We begin with a 76-residue helical minibinder set against a polyketide cyclase from Alphaproteobacteria. Every structure and outcome here is a computed prediction, not a measurement.

The target: MSLLKITGGILAAIISSASAAEAQTTISQEQAAALVKPIYAALTATSSSDMRAFLEKATTEDWQNCATNDSCETRDETIARWSGRITRVPDFTFEIQEVLVSGSKIIVRSQATGTPSDPFMGVATDGRSFHLMTVDIHEVSDGKIIRTYHVEDWSRALRQLKGEM

The starting design: SEPMTEEEYEEIERQLKEMADELFEELKEKEPGLSDVDILSKVFSVVEDVVGELIAAGEDLDPDLLRAKAAQRLGI

A model of the two together, with the target as the first chain:
């Protein structure tokens, strides 16, 4: 009785697959690397149209990009902010150092470098470069990033640009 | 000046976002041919520069001063 046994066994397998779907919220290391790659391609893109294409691949339409616990920016606001960096830090680089996974969350520790235009943020930089650590926490749902919390050590970067480090 | 409390810092961040939204709407009225992304990118870049300049000068981050300086640079 293939159909009846398939229906009964398929329901048990579907219930087991629903349990496996619950395990689907646990992202493998390889899945995590693939999921975050396009957001960092967007971060280092050289046009706002490419940046948008990469962000649309990586993130949901209602993605929240949070620089603080309480304040988040939309995808469009993020594109606007990162687009300003294209001209102000034309050699900007971003190198992933470590990817950690905790359930549906991906933590990325990275190194960012750049030689900004002079002046930069009210500081005479004299052709100096910054080298800073970043940490991002991405929350994933249905194979896309729905929220990112991020922190960058800009205090250290500004001291480097002033020649104080 | 005195170090800001966490509560004061969070209030400044909220005011900066509200100011950026207001500057965006004003610039959009004056530059209807620019895309929203281009307008917002200009606003963000100018606000970042003004904030950086005030900090470098040892000035307080006074919302009215920030807004006036940013508006002037945007031509609004």
């Amino acid at each position: 009785m293939s159909l009846l046994k398939i229906t009964g066994g398929i329901l048990a397998a579907i219930i087991s697959s629903a349990s496996a779907a619950e395990a689907q919220t646990t992202i493998s290391q390889e899945q995590a690397a693939a999921l975050v790659k396009p957001i960092y391609a967007a971060l280092t893109a050289t046009s706002s149209s490419d940046m948008r294409a990469f962000l649309e691949k990586a993130t949901t339409e209602d993605w929240q990009n949070c620089a603080t616990n309480d304040s988040c920016e939309t995808r469009d606001e993020t594109i606007a902010r990162w687009s300003g960096r294209i001209t102000r830090v034309p050699d900007f680089t971003f190198e992933i150092q470590e990817v950690l996974v905790s359930g549906s969350k991906i933590i990325v520790r990275s190194q960012a470098t750049g030689t900004p235009s002079d002046p930069f943020m009210g500081v005479a930089t004299d052709g100096r470069s910054f080298h800073l650590m970043t940490v991002d926490i991405h929350e994933v749902s249905d194979g896309k990033i729905i929220r990112t919390y991020h922190v960058e050590d800009w205090s250290r970067a500004l001291r480097q640009l002033k020649g104080e480090m | 000046s005195e170090p800001m409390t966490e509560e004061e810092y969070e209030e400044i961040e909220r005011q900066l976002k509200e100011m950026a939204d207001e500057l965006f709407e004003e610039l959009k009225e004056k530059e209807p041919g620019l895309s929203d992304v281009d307008i917002l990118s200009k606003v963000f870049s100018v606000v970042e520069d003004v904030v950086g300049e005030l900090i470098a000068a040892g000035e307080d981050l006074d919302p009215d001063l920030l807004r006036a300086k940013a508006a002037q640079r945007l031509g609004i």

The binder's second helix makes most of the contacts. Its Val37, Leu40, Ser41 and Phe44 gather around target Ala80, while its Glu48 and Asp49 form salt bridges with target Arg81 and Arg88. From the first helix, Lys17 pairs with target Glu77. Each mutant carries substitutions in the binder and is compared with its parent, the best design so far.

Does Glu48→Val undermine what the parent does well? Yes, predicted binding falls sharply. Glu48 bridges to target Arg81, which a short, nonpolar valine cannot do. The mutant has no reliable placement on the target, so blaming the lost bridge is an inference.

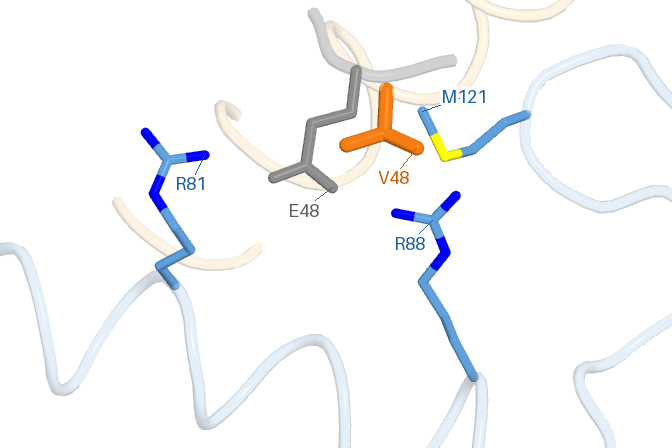
Glu48→Val overlaid on the parent's pose near target Arg81, Arg88 and Met121, with the old side chain gray, the new orange and target residues blue. The close-ups each come from a single predicted structure, whose polar contacts are dashed; a bond that most other predictions lack is treated as absent in the text.

Would Val37→Lys, Leu40→Asp and Ala56→Asn be worth keeping? No, predicted binding declines steeply. Val37 and Leu40 rest against target Ala80, Leu40 also meets target Glu77, and Ala56 only grazes target Gly122. Aspartate might repel Glu77, but with three changes and no dependable structure we cannot single it out.

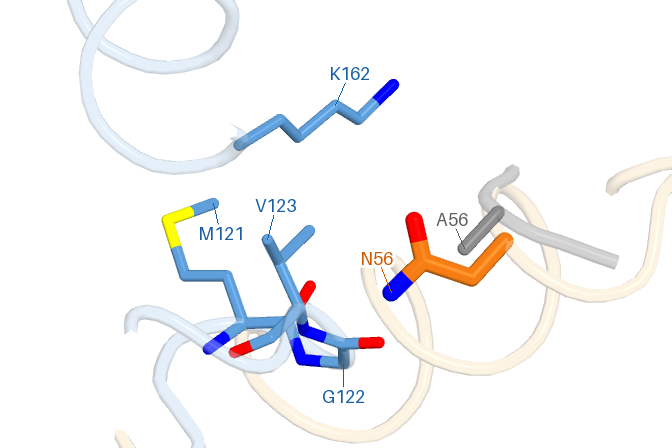
Ala56→Asn on the parent's pose, near target Met121, Gly122 and Val123.

Do Val37→Ser, Leu40→Glu and Glu48→Tyr make a better or a worse binder? A far worse one is predicted, with no settled position. Together they make two hydrophobic contacts at target Ala80 polar, bring an acid toward Glu77 and remove the charge facing Arg81. Any of these could contribute.

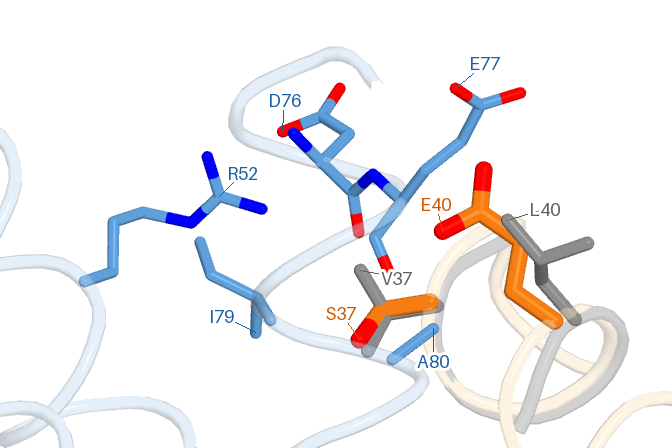
Leu40→Glu and Val37→Ser on the parent's pose, near target Glu77, Ile79 and Ala80.

How would you characterise the effect of Asp21→Phe, Gly52→Lys and Glu53→Asp? Strongly unfavourable: modelled binding suffers. Asp21, on the first helix, lies near the like charge of target Glu77, while Gly52 and Glu53 meet the target loop around Gly122. Crowding that loop may outweigh any relief from repulsion, though the mutant's arrangement is uncertain.

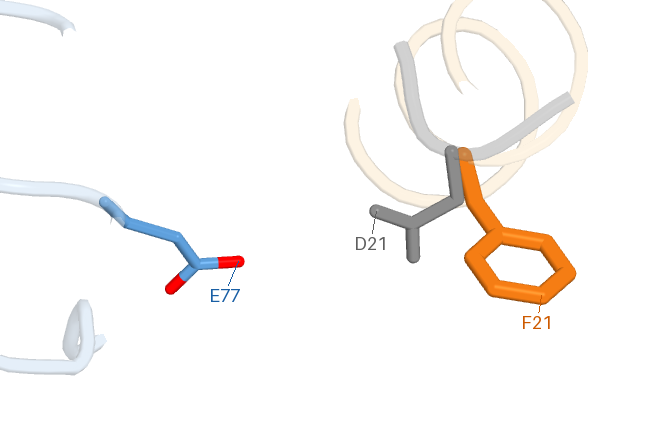
Asp21→Phe on the parent's pose, beside target Glu77.

Is binding better after Ser41→Val and Phe44→His, or not? It is predicted to be much worse, and no convincing complex emerges. Ser41 hydrogen-bonds to the backbone of target Ala80, and Phe44 covers target Glu77, Ala80 and Arg81. Valine lacks the hydroxyl and histidine is a smaller, more polar ring, so both contacts may suffer.

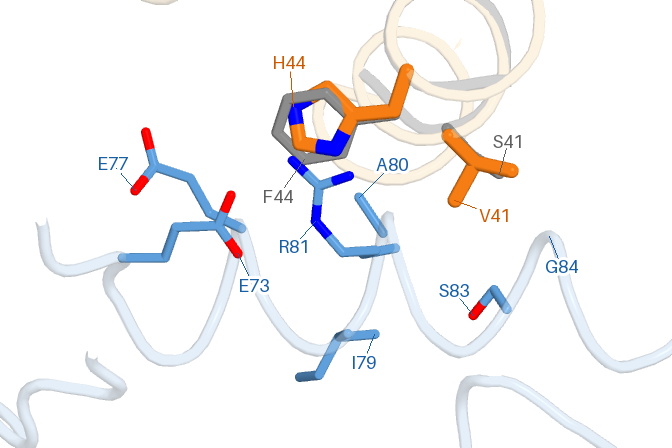
Phe44→His and Ser41→Val on the parent's pose, near target Glu77, Ala80 and Arg81.

Does Ser45→Val undermine the parent's fit? No, it builds on it, with a large predicted gain. Serine, midway along the second helix, only brushes target Gly84 and Arg88, whereas valine nestles against both. Glycine has no side chain, so valine probably fills the hollow it leaves. Although binder Glu6 now approaches the like charge of target Asp70, this mutant becomes the parent.

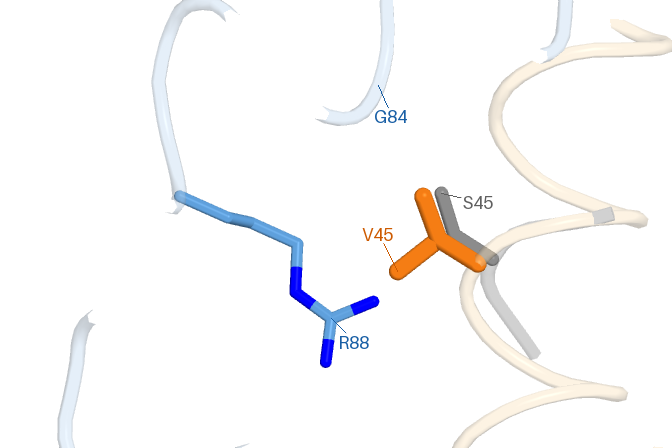
Ser45→Val beside target Gly84 and Arg88.

If we adopted Ser41→Phe, Val45→Asp and Glu59→Asn, would they be worth keeping? No, computed binding drops heavily, leaving no trustworthy placement. Ser41's hydroxyl, now bonded to the backbone of target Ala80 and Gly84, disappears, and a charge replaces Val45's nonpolar packing. These seem likelier causes than loop residue Glu59, which has no lasting target contact.

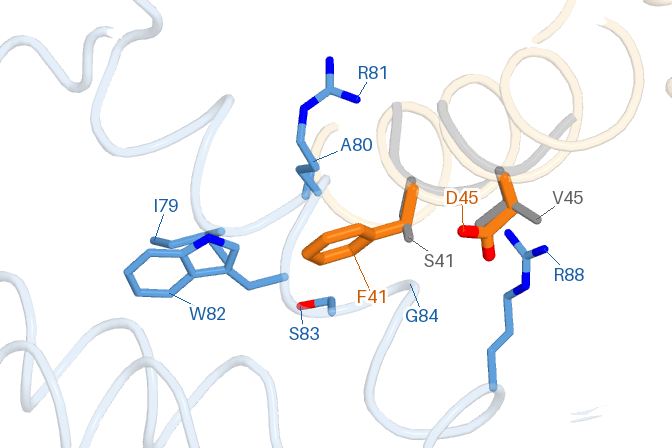
Ser41→Phe and Val45→Asp on the parent's pose, near target Ala80, Gly84 and Arg88.

Would you expect a better or a worse binder from Ser41→Thr, Phe44→Tyr and Ile76→Val? A better one, by prediction. Threonine keeps the hydrogen bond to target Ala80, loses that to Gly84 and adds packing against Ser83, plausibly through its extra methyl group. Tyrosine covers the same residues as phenylalanine, and the binder's last residue stays off the interface. No single substitution can claim the credit, and all three carry forward.

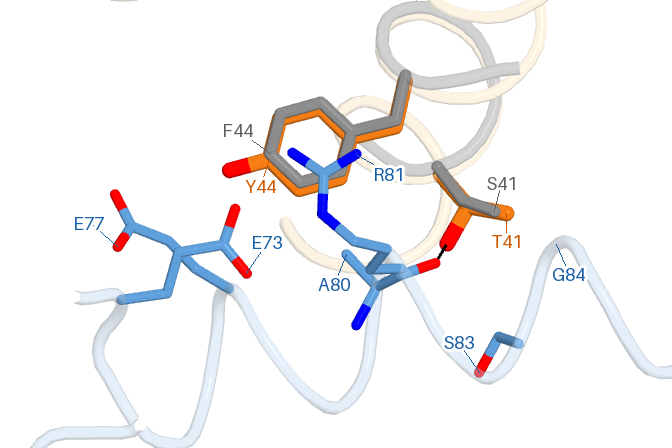
Phe44→Tyr and Ser41→Thr near target Glu77, Ala80, Arg81 and Ser83.

What is the effect of Glu13→Gln with Leu40→Arg? Favourable: predicted binding improves. Position 13, on the first helix, loses a faint contact with target Ser71. Arg40 lies against target Glu77 and Ala80, as leucine does in the parent. Its long stem can pack while its charge may suit the acidic surroundings, though no salt bridge appears and neither change is tested alone. Both join the parent.

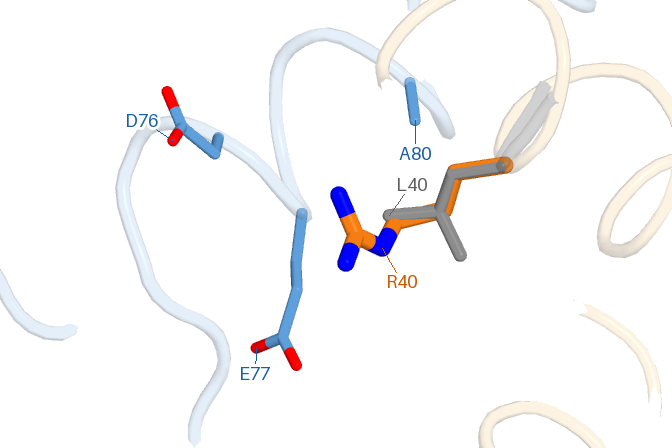
Leu40→Arg beside target Asp76, Glu77 and Ala80.

Is binding better after Thr41→Phe alone? No, it is far worse in the prediction, which finds no secure docking. Threonine bonds to the backbone of target Ala80 and touches Ser83. A phenyl ring cannot make that bond and is probably too large for so close an approach.

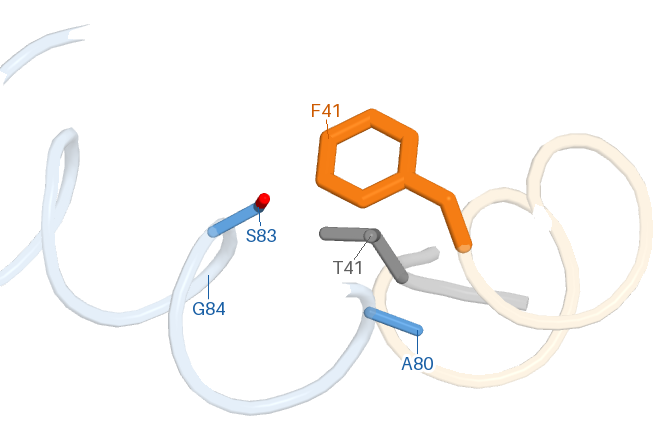
Thr41→Phe near target Ala80, Ser83 and Gly84.

Does Asp49→Lys undermine the parent's interface? Yes, predicted binding suffers severely. Asp49 pairs with target Arg88 and accepts a hydrogen bond from the backbone of Met121. Lysine can do neither and presumably repels the arginine, although its own contacts cannot be established.

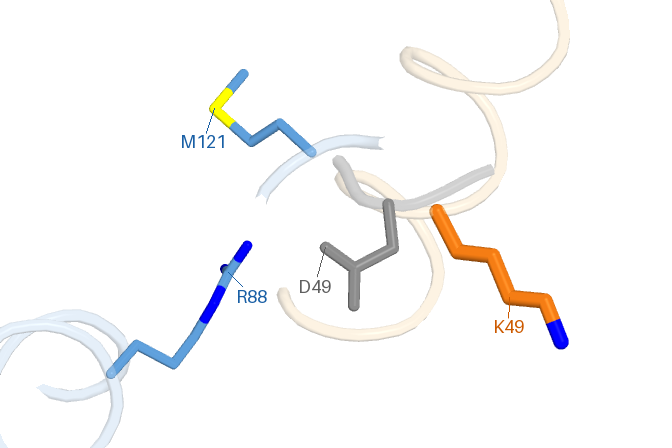
Asp49→Lys on the parent's pose, near target Arg88 and Met121.

Are Glu10→Val, Val45→Gln and Glu48→Phe worth adopting? No, modelled binding declines greatly, and the fit is unresolved. Replacing Glu10 on the first helix might ease repulsion from target Asp70. However, Val45's contact with target Arg88 turns polar, and Glu48's bridges, now to both Arg81 and Arg88, are forfeited.

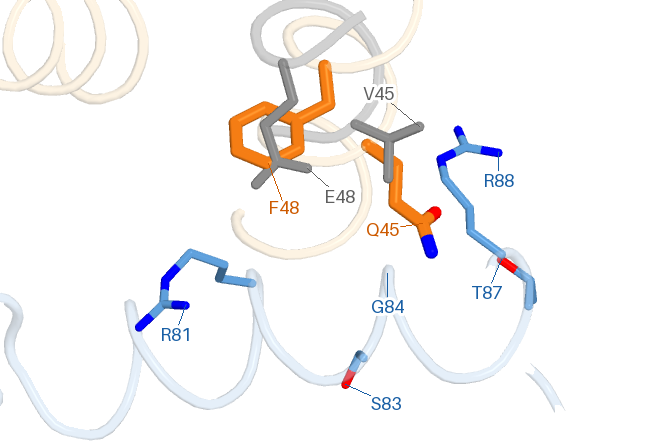
Glu48→Phe and Val45→Gln near target Arg81, Gly84 and Arg88.

Do Lys17→Tyr and Thr41→Phe give a better or a worse binder? A much worse one is predicted, without a clear binding position. Lys17's bridge to target Glu77 and Thr41's bond to Ala80 are both given up. Since Phe41 is damaging alone, we learn little about position 17.

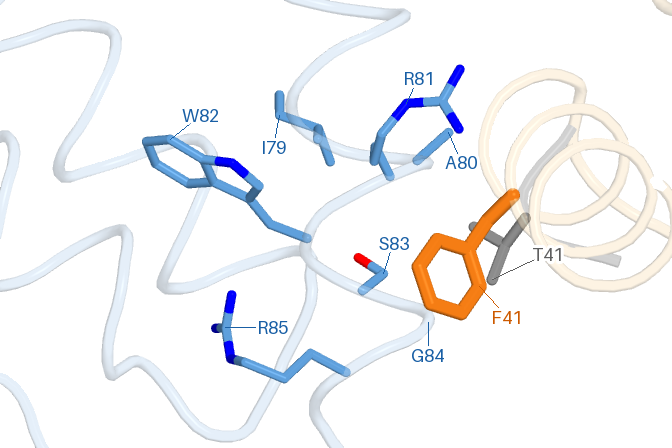
Thr41→Phe on the parent's pose, near target Ala80, Ser83 and Gly84.

How would you describe the effect of Arg40→Phe? Very unfavourable: predicted binding suffers, and the mutant cannot be placed reliably. Arginine lies along target Glu77 and Ala80. Uncharged leucine also fits there, so lost charge seems an incomplete explanation, and the rigid, broad ring may be the wrong shape.

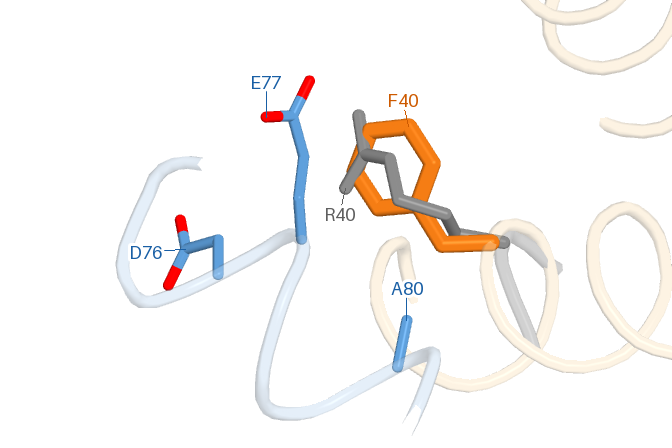
Arg40→Phe on the parent's pose, near target Asp76, Glu77 and Ala80.

Is binding better after Glu10→Asn, Thr41→Leu and Tyr44→His, or not? It is computed to be far worse, with no credible arrangement. Asparagine removes a like charge near target Asp70, but leucine cannot hydrogen-bond to Ala80 as threonine does, and histidine offers less surface to Glu77, Ala80 and Arg81. Those losses probably dominate.

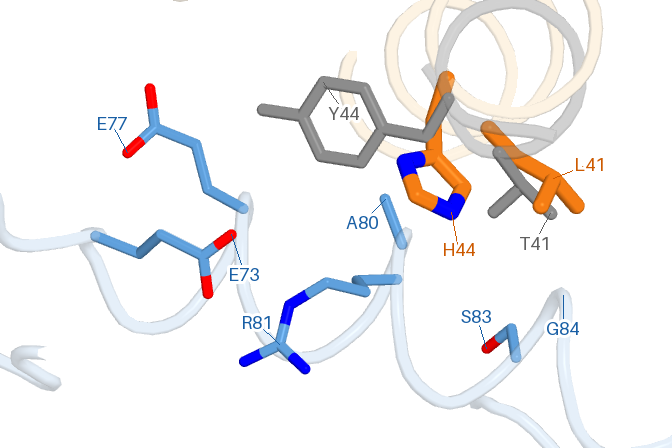
Tyr44→His and Thr41→Leu near target Glu77, Ala80, Arg81 and Ser83.

Does Val37→Gln undermine what the parent does well? Yes, predicted binding weakens, though less drastically. Valine now sits against target Ile79, and glutamine keeps that contact while adding hydrogen bonds to target Ser48 and Arg52. The contacts do not explain the decline; perhaps the new bonds fail to repay the cost of immobilising glutamine and stripping away its water.

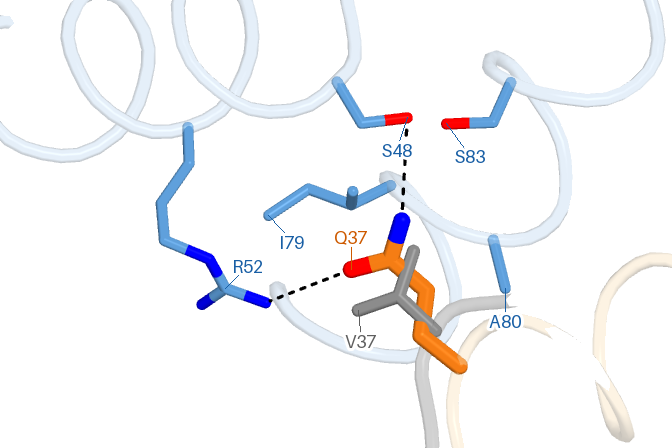
Val37→Gln near target Ser48, Arg52 and Ile79.

Would Thr41→Trp be worth keeping? No, predicted binding plunges, and no well-defined complex remains. Threonine's small side chain reaches the backbone of target Ala80 and fits beside Ser83. Tryptophan lacks its hydroxyl and probably wedges the helices apart.

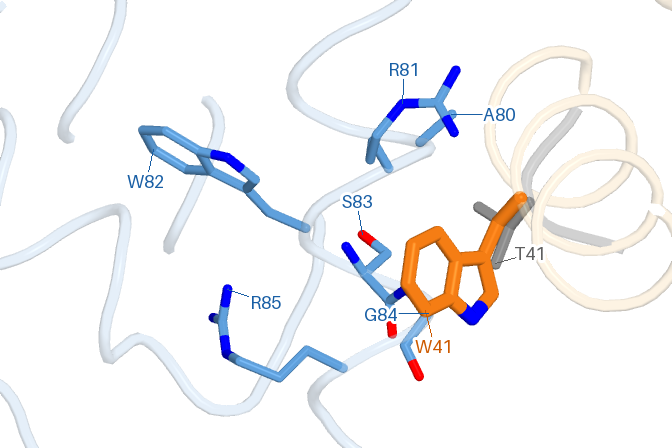
Thr41→Trp on the parent's pose, near target Ala80, Ser83 and Gly84.

The best design overall therefore carries Glu13→Gln, Leu40→Arg, Ser41→Thr, Phe44→Tyr, Ser45→Val and Ile76→Val. Its interface is confidently modelled, and it is predicted to bind far better than the starting design.

Its sequence: SEPMTEEEYEEIQRQLKEMADELFEELKEKEPGLSDVDIRTKVYVVVEDVVGELIAAGEDLDPDLLRAKAAQRLGV

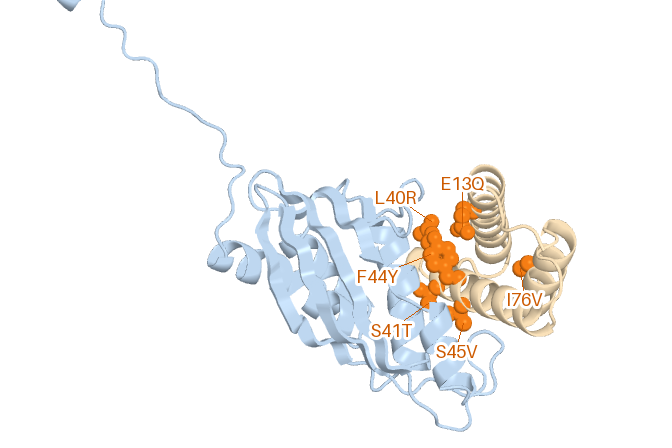
The final complex, with the target pale blue, the binder pale orange and side chains that differ from the start as orange spheres.

So what does this target want? The predictions favour a helix laid closely along the target's own, from Glu77 to Arg88. On the binder, they favour compact hydrophobic residues at 37 and 45, with Val45 the one gain isolated by a single substitution. They also favour a small hydroxyl-bearing residue at 41, a flexible chain such as arginine at 40, and tyrosine or phenylalanine at 44. Acids at 48 and 49 answer target Arg81 and Arg88, while Lys17 pairs with target Glu77, though its importance is not separately tested.

The predictions warn against aromatic bulk at 40 or 41, glutamine at 37, and removing or reversing the charges at 48 and 49. Acids at 40 or 45, glutamine at 45 and histidine at 44 also look unpromising, but that evidence comes only from mutants with several substitutions.